Designing a minibinder against a Sphingomonadaceae ester cyclase

The target is an ester cyclase from Sphingomonadaceae: MSAPALAGPAENSETGKRVFLEKMGQGRFDRLDEIYGPGFVAHGVDRSYTLDEDNASGKEWRRAVPDLKVEVLRTVAEGDFVAVYWHASGTNSVAAAGLPGLGGKAAMDGMTFFRFENGRIVEEWSVMDIATMMRQLAPPPKP

The starting minibinder: MSRYEEFVDMIFKNEELREWFVEKFDRVKDTIIEVIKVAPEDYREFLEELLKRYEEYKKERGR

Folding the sequences together gives this model.
């Protein structure tokens, strides 16, 4: 489905929430053309990612935390931008996504910022405390 | 002015989002400072602007 001809901030906000509630929270990777636009890039801590790479990362997170729950706590939309504050939690029972799979609880707050064109997401930035969570999930140092 | 400045300004000019963002950012600030030291330019500049605006807001409120 193409983006609505008159997509505005409210519609963009709903589309941004689908990333967290549908794609990440429910594992729905089959509606990407309703969410993302051409030329999508996600800016990460190490490099920028294509949509395929970002989706593969999301699937690895869901594999590492099979009981993943994602909540959207707040959104704000203005102009072509949407900010989403979210919380993700679950049990890291599988070694994937760089997580050790030792059965520890995984929880993380994040803030994601989207830029839209024509009702579709074309650019993404996020802030989240992955390092602290990974230290908590790591095996204890050997004696 | 970078595009990150305008983008981050959107967060801080909306009172409701700003208050939510600042409350939660308190929990991650130290990690963000560490990431800024090693992140690639596009991500680092985003984080630097975010941190700058967060600190300006906290100063105005914490004095």

Every structure and outcome here is a computed prediction, with no laboratory measurement behind it.

1. The starting binder has no reliable placement on the target, so its contacts are unknown. What happens with N14P in a loop and E34L in helix 2? Prediction: Expected binding is about the same, and the start remains the running best. Neither a stiffer loop residue nor the loss of a charge settles this mutant into place.

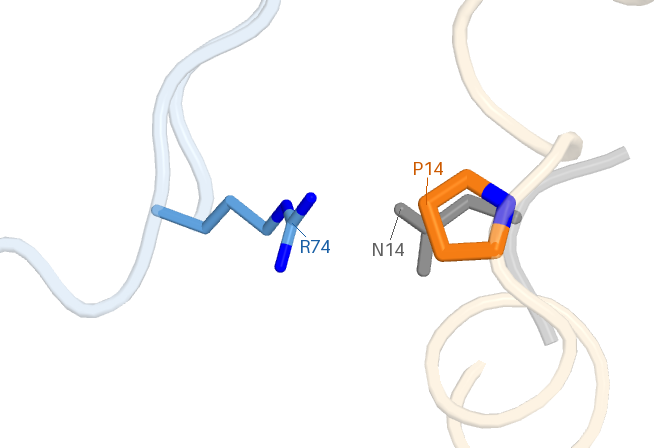
N14P near target Arg74, with the old binder laid onto the new pose; old side chains are gray, new ones orange and target residues blue. Each close-up shows one of several predicted models, with close polar atoms joined by dashes; the discussion ignores those that don't recur across predictions.

2. What about L17A, K24E and I32K, which shorten a side chain, reverse a charge and add another along helix 2? Prediction: This mutant is a poorer predicted binder and is dropped. It also lacks a dependable pose, so contacts cannot explain the decline.

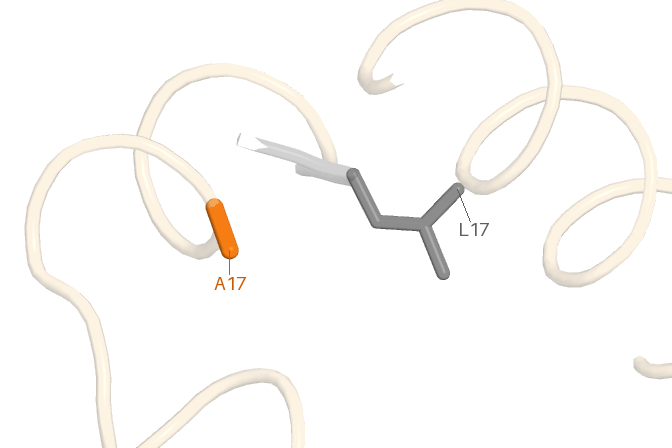
L17A, with the old binder laid onto the new pose and no target residue close enough to draw.

3. How does V35Q fare, exchanging a branched hydrophobic residue in helix 2 for a longer, polar one? Prediction: It is predicted to boost binding greatly and becomes the running best. The binder now takes a definite position, largely against the target's strands, with its Gln35 touching target loop residue Val45. Glutamine favors helices more than valine does, which may matter as much as that contact.

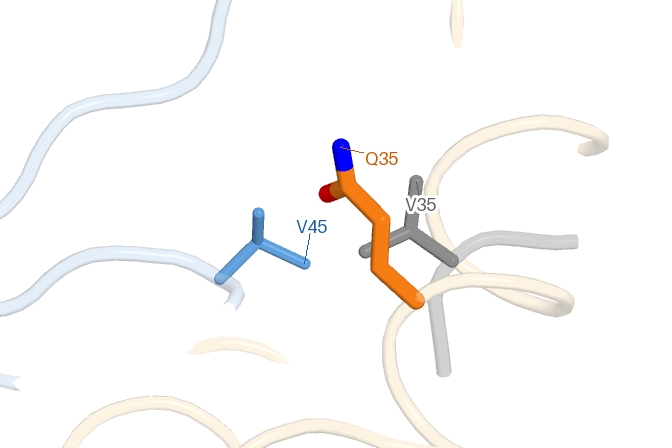
V35Q beside target Val45.

4. In helix 3, binder Asp42 rests against target His43, while binder Phe46 meets target Phe113, Trp125 and Val127. What follows from D42E and F46Y? Prediction: The pair is predicted to diminish binding sharply and is discarded. The binder's placement becomes uncertain again. A tyrosine hydroxyl may be costly to bury in this hydrophobic patch, though the longer acid could also be responsible.

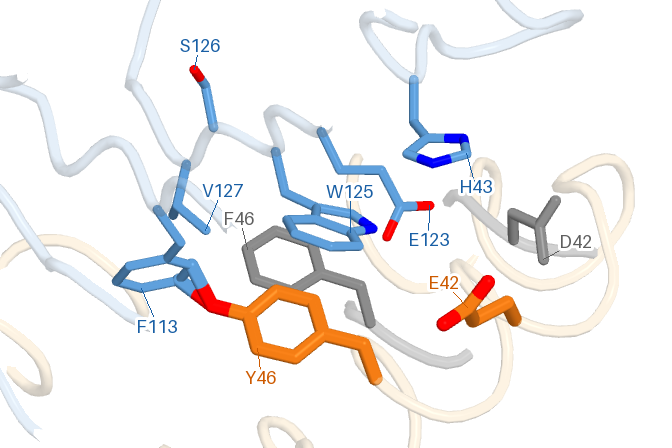
F46Y and D42E with target His43, Phe113, Trp125 and Val127.

5. In helix 1, binder Tyr4 touches and hydrogen-bonds to target Trp125, and binder Met10 covers target Val76, Ala77, Glu78 and Phe81. Binder Val38, in helix 2, grazes target Val45. What do Y4D, M10Q and V38I do together? Prediction: They make a far poorer predicted binder and are not kept. No clear pose survives. Losing an aromatic ring and making helix 1 more polar plausibly spoils its fit, but the individual effects cannot be separated.

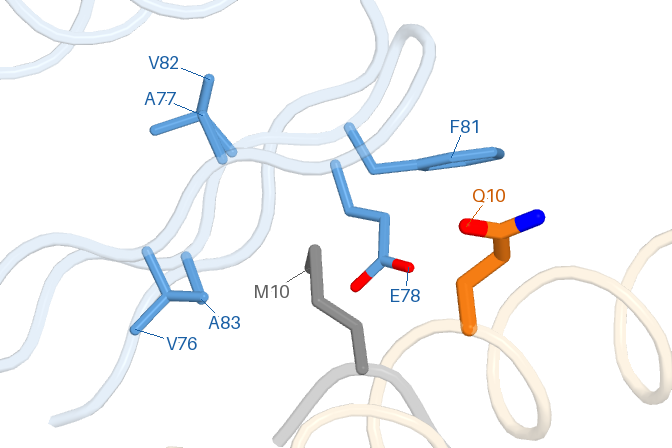
M10Q with target Val76, Ala77, Glu78 and Phe81.

6. Binder Tyr43, in helix 3, lies along target His43, Gly44 and Val45 and hydrogen-bonds to the backbone of target Ser126. What is the effect of Y43P? Prediction: It is predicted to diminish binding, so tyrosine stays. The binder shifts, its proline meets target His43 and Trp125, and the backbone hydrogen bond disappears, as does binder Lys13's salt bridge to target Glu78. Tyrosine's reach and hydroxyl probably help hold the binder in register.

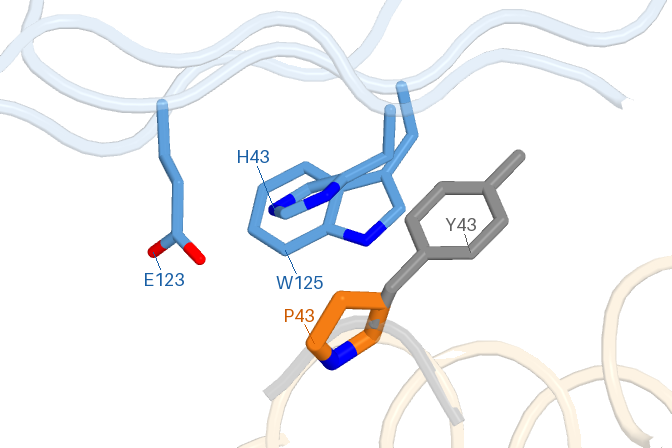
Y43P with target His43, Glu123 and Trp125, the old binder laid onto the new pose.

7. Binder Glu16, in helix 2, forms a salt bridge with target Arg74. Binder Asp42 still meets target His43, and binder Phe46 the patch around target Trp125. How do E16R, D42S and F46Q fare? Prediction: The mutant is a much poorer predicted binder and is set aside. It has no trustworthy placement. Facing arginine with arginine and putting an amide on a hydrophobic patch are both plausible causes.

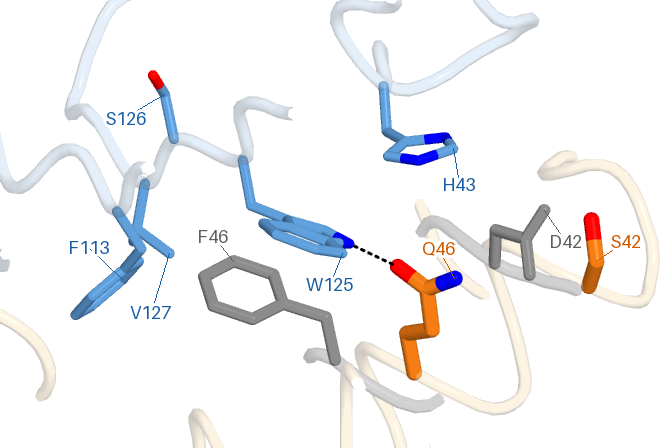
F46Q and D42S with target His43, Phe113, Trp125 and Val127.

8. Binder Phe7, in helix 1, contacts target Phe81 and Phe113. Binder Lys29, in helix 2, has no lasting target contact, and binder Leu47, in helix 3, only brushes target Val127. What comes of F7M, K29V and L47Q? Prediction: Together they are predicted to boost binding, and all three enter the running best. Met7 keeps both aromatic partners and adds target Trp125, although binder Tyr4 loses its hydrogen bond there. Val29 and Gln47 make no steady target contact. Flexible methionine may fit better among the rings, but this mutant alone cannot assign the credit.

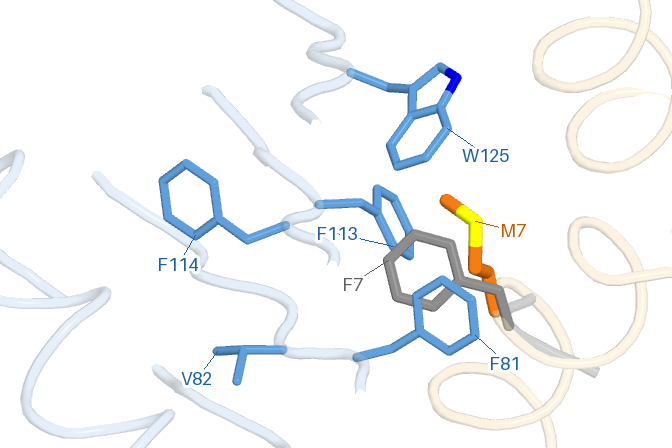
F7M among target Phe81, Phe113 and Trp125.

9. Binder Met7 sits against target Phe81, Phe113 and Trp125. In helix 2, binder Leu17 touches target Arg74 and Val76 and has a backbone hydrogen bond to target Tyr85, while binder Trp20 lies on target Leu73 and Tyr85. What do M7F, L17F and W20R bring? Prediction: The result is a poorer predicted binder, and the running best stands. Both phenylalanines touch more of the target than their predecessors, while Arg20 retains only Tyr85. Crowding at position 7, or a positive charge near target Arg74, may outweigh the added contact.

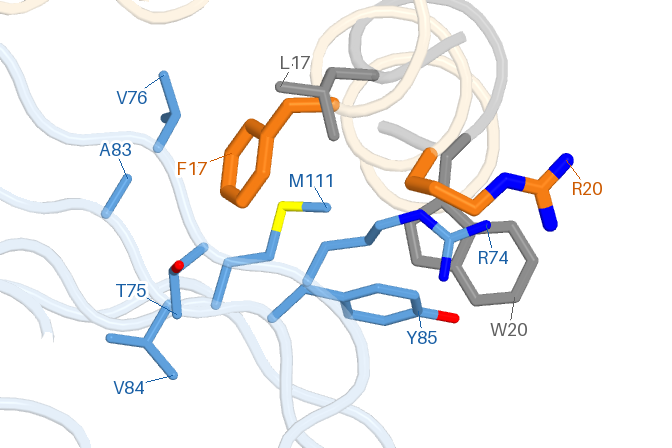
L17F and W20R with target Arg74, Val76, Tyr85 and Met111.

10. Binder Leu17 thus remains against target Arg74 and Val76, and binder Trp20 against target Leu73 and Tyr85. What if L17F is paired with W20I? Prediction: This is a better predicted binder and becomes the running best. Phe17 spreads across target Arg74, Thr75, Val76, Ala83, Tyr85 and Met111, and Ile20 stays on Tyr85. The ring probably covers this largely nonpolar surface more fully than leucine, perhaps helped by its smaller neighbor.

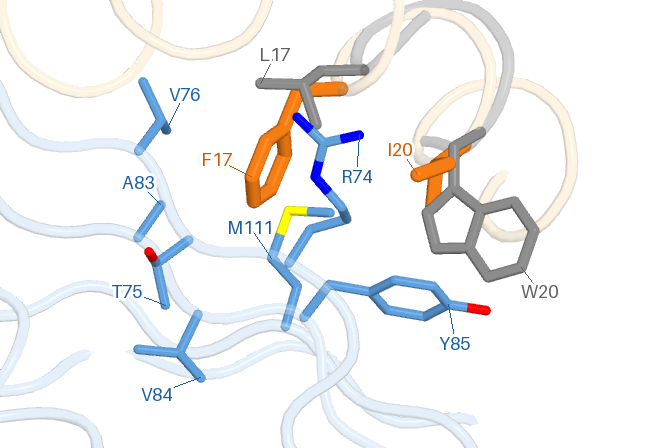
L17F and W20I with target Arg74, Val76, Ala83, Tyr85 and Met111.

11. Binder Arg27, in helix 2, forms a salt bridge with target Asp129. Binder Asp42 touches target His43 and has a backbone hydrogen bond with target Trp125. Where do R27E and D42L lead? Prediction: They are predicted to diminish binding greatly, and neither is kept. Glu27 has no stable target partner, and Leu42 retains His43 but loses the hydrogen bond. Either lost polar interaction could matter, and Asp129 may repel the new glutamate.

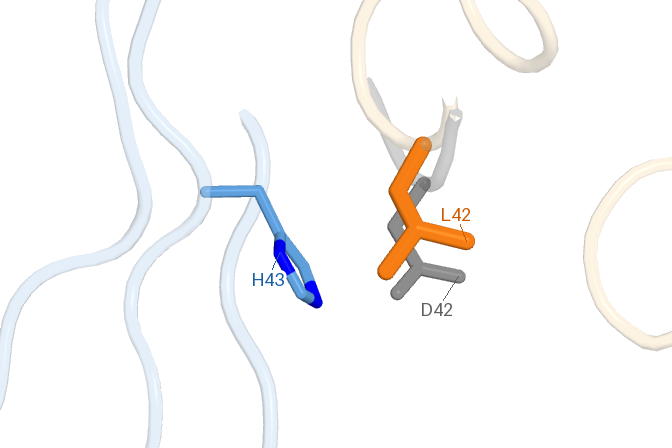
D42L beside target His43.

12. Binder Phe25, in helix 2, leans on target Val127. What does F25N do? Prediction: This single mutation gives a far poorer predicted binder, so phenylalanine stays. Asn25 hydrogen-bonds to target Tyr85 instead, and binder Glu16 loses its salt bridge to target Arg74. The new hydrogen bond apparently cannot replace hydrophobic packing, which may also support the binder's own fold.

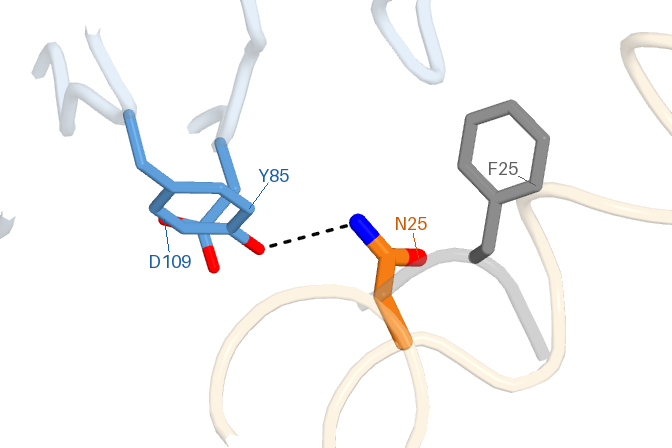
F25N with target Tyr85 and Asp109, the old binder laid onto the new pose.

13. Binder Met10 now spans target Val76, Ala77, Glu78, Phe81, Val82 and Ala83. What happens when M10A trims it to a methyl group? Prediction: Modelled binding hardly changes, and the running best keeps methionine. Ala10 touches only Glu78, but binder Ile11 picks up target Val76, Phe81 and Val82. That neighbor seems to compensate, so a broadly contacting residue need not be indispensable.

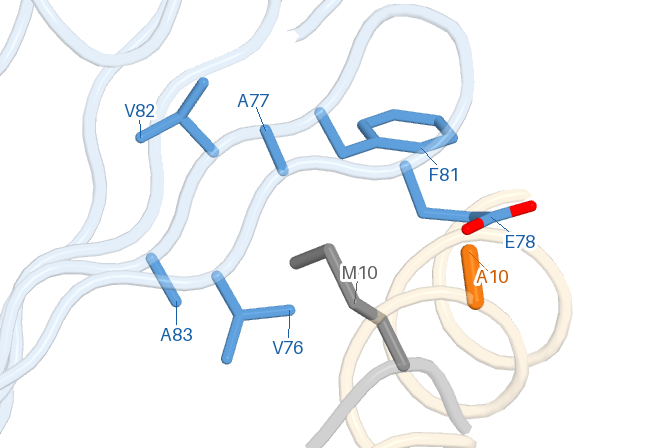
M10A with target Val76, Glu78, Phe81 and Val82.

14. Binder Phe17 covers the surface around target Val76, Ala83, Tyr85 and Met111, and binder Asp42 engages target His43 and Trp125. How do F17Q and D42H compare? Prediction: They are predicted to diminish binding steeply and are dropped. Gln17 reaches only target Arg74 and Val76. His42 gains hydrogen bonds to target His43 and Ser48 but loses the one to Trp125. Reduced hydrophobic coverage is a likely cause, although the histidine may contribute.

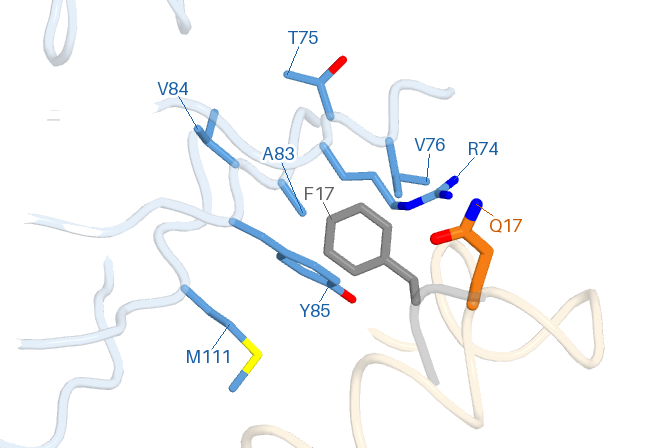
F17Q with target Arg74, Val76, Ala83, Tyr85 and Met111.

15. Binder Met7 still lies among target Phe81, Phe113 and Trp125. What does M7F do by itself? Prediction: It yields a poorer predicted binder, so methionine is retained. Phe7 adds target Val82 and Phe114, yet binder Tyr43 and Phe46 lose their interactions with target Ser126. The rigid ring may gain local contact at the expense of helix 3's seating, which would also fit the outcomes of mutants 8 and 9.

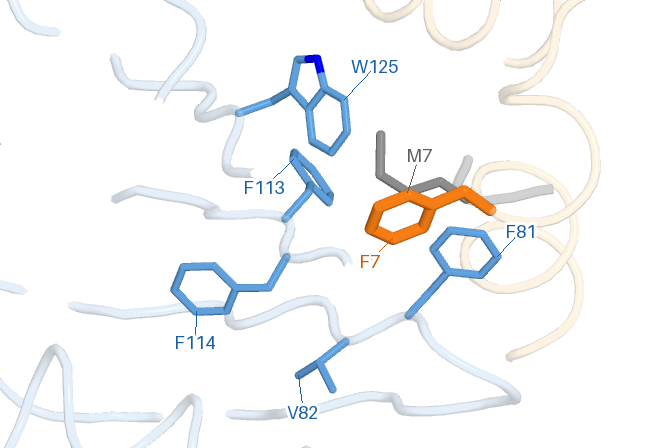
M7F among target Phe81, Val82, Phe113, Phe114 and Trp125.

16. Binder Ile20 rests on target Tyr85. What is the effect of introducing a negative charge with I20E? Prediction: Computed binding is about level, and isoleucine stays. Glu20 keeps the Tyr85 contact and forms a salt bridge with target Arg74. The attraction may only offset the cost of drawing charged groups out of water, especially as binder Glu16 already pairs with that arginine.

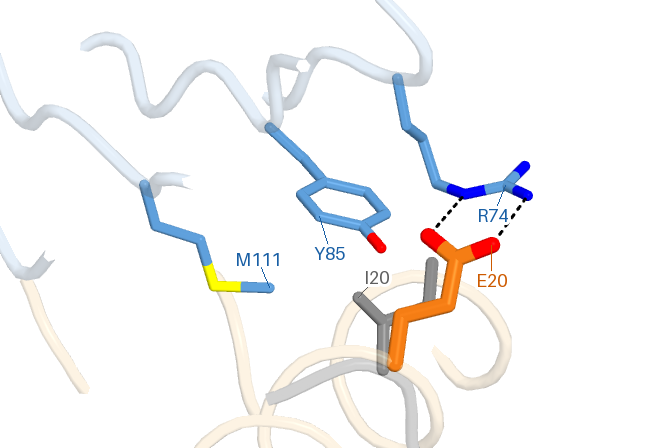
I20E with target Arg74, Tyr85 and Met111.

The best design overall is mutant 10, which carries F7M, L17F, W20I, K29V, V35Q and L47Q. It is a far better predicted binder than the start, with a confidently modelled interface.

Its sequence: MSRYEEMVDMIFKNEEFREIFVEKFDRVVDTIIEQIKVAPEDYREFQEELLKRYEEYKKERGR

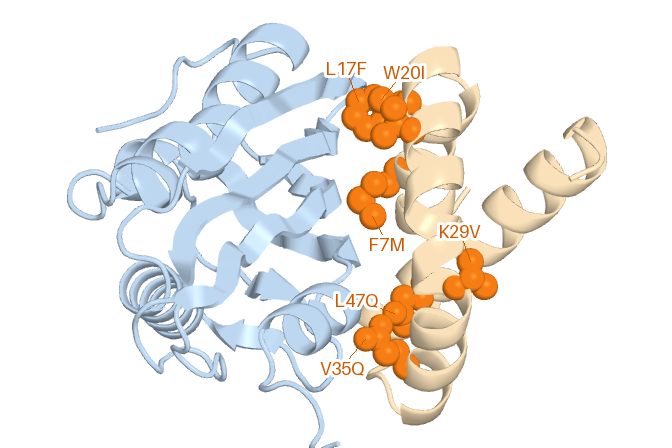
The whole final complex, with the target pale blue, the binder pale orange and side chains that differ from the start as orange spheres.

The predictions favor a binder that lays hydrophobic side chains across this target's strands. On the binder, that means flexible Met7 among target Phe81, Phe113 and Trp125, and aromatic Phe25 on target Val127. Binder Phe17 near target Val76 and Tyr85, and binder Phe46 near target Trp125, also look important, though they change only alongside other positions. At the target's loop around Val45, the favored binder residues are Gln35 and Tyr43, the latter also hydrogen-bonding to the backbone of target Ser126.

Around this core, the favored design matches charges: binder Arg3, Lys13, Glu16, Lys24 and Arg27 pair with target Glu123, Glu78, Arg74, Asp109 and Asp129, respectively. Aspartate is the safest choice at binder position 42, since every mutant replacing it is a much poorer predicted binder, although each has other mutations too. Binder positions 10 and 20 are more forgiving, accepting alanine and glutamate, respectively.

The predictions argue against polar replacements for the binder's interface phenylalanines, reversed charges at its salt bridges, proline at position 43 and phenylalanine at position 7. They favor keeping all three helices well seated over adding contacts at any one spot.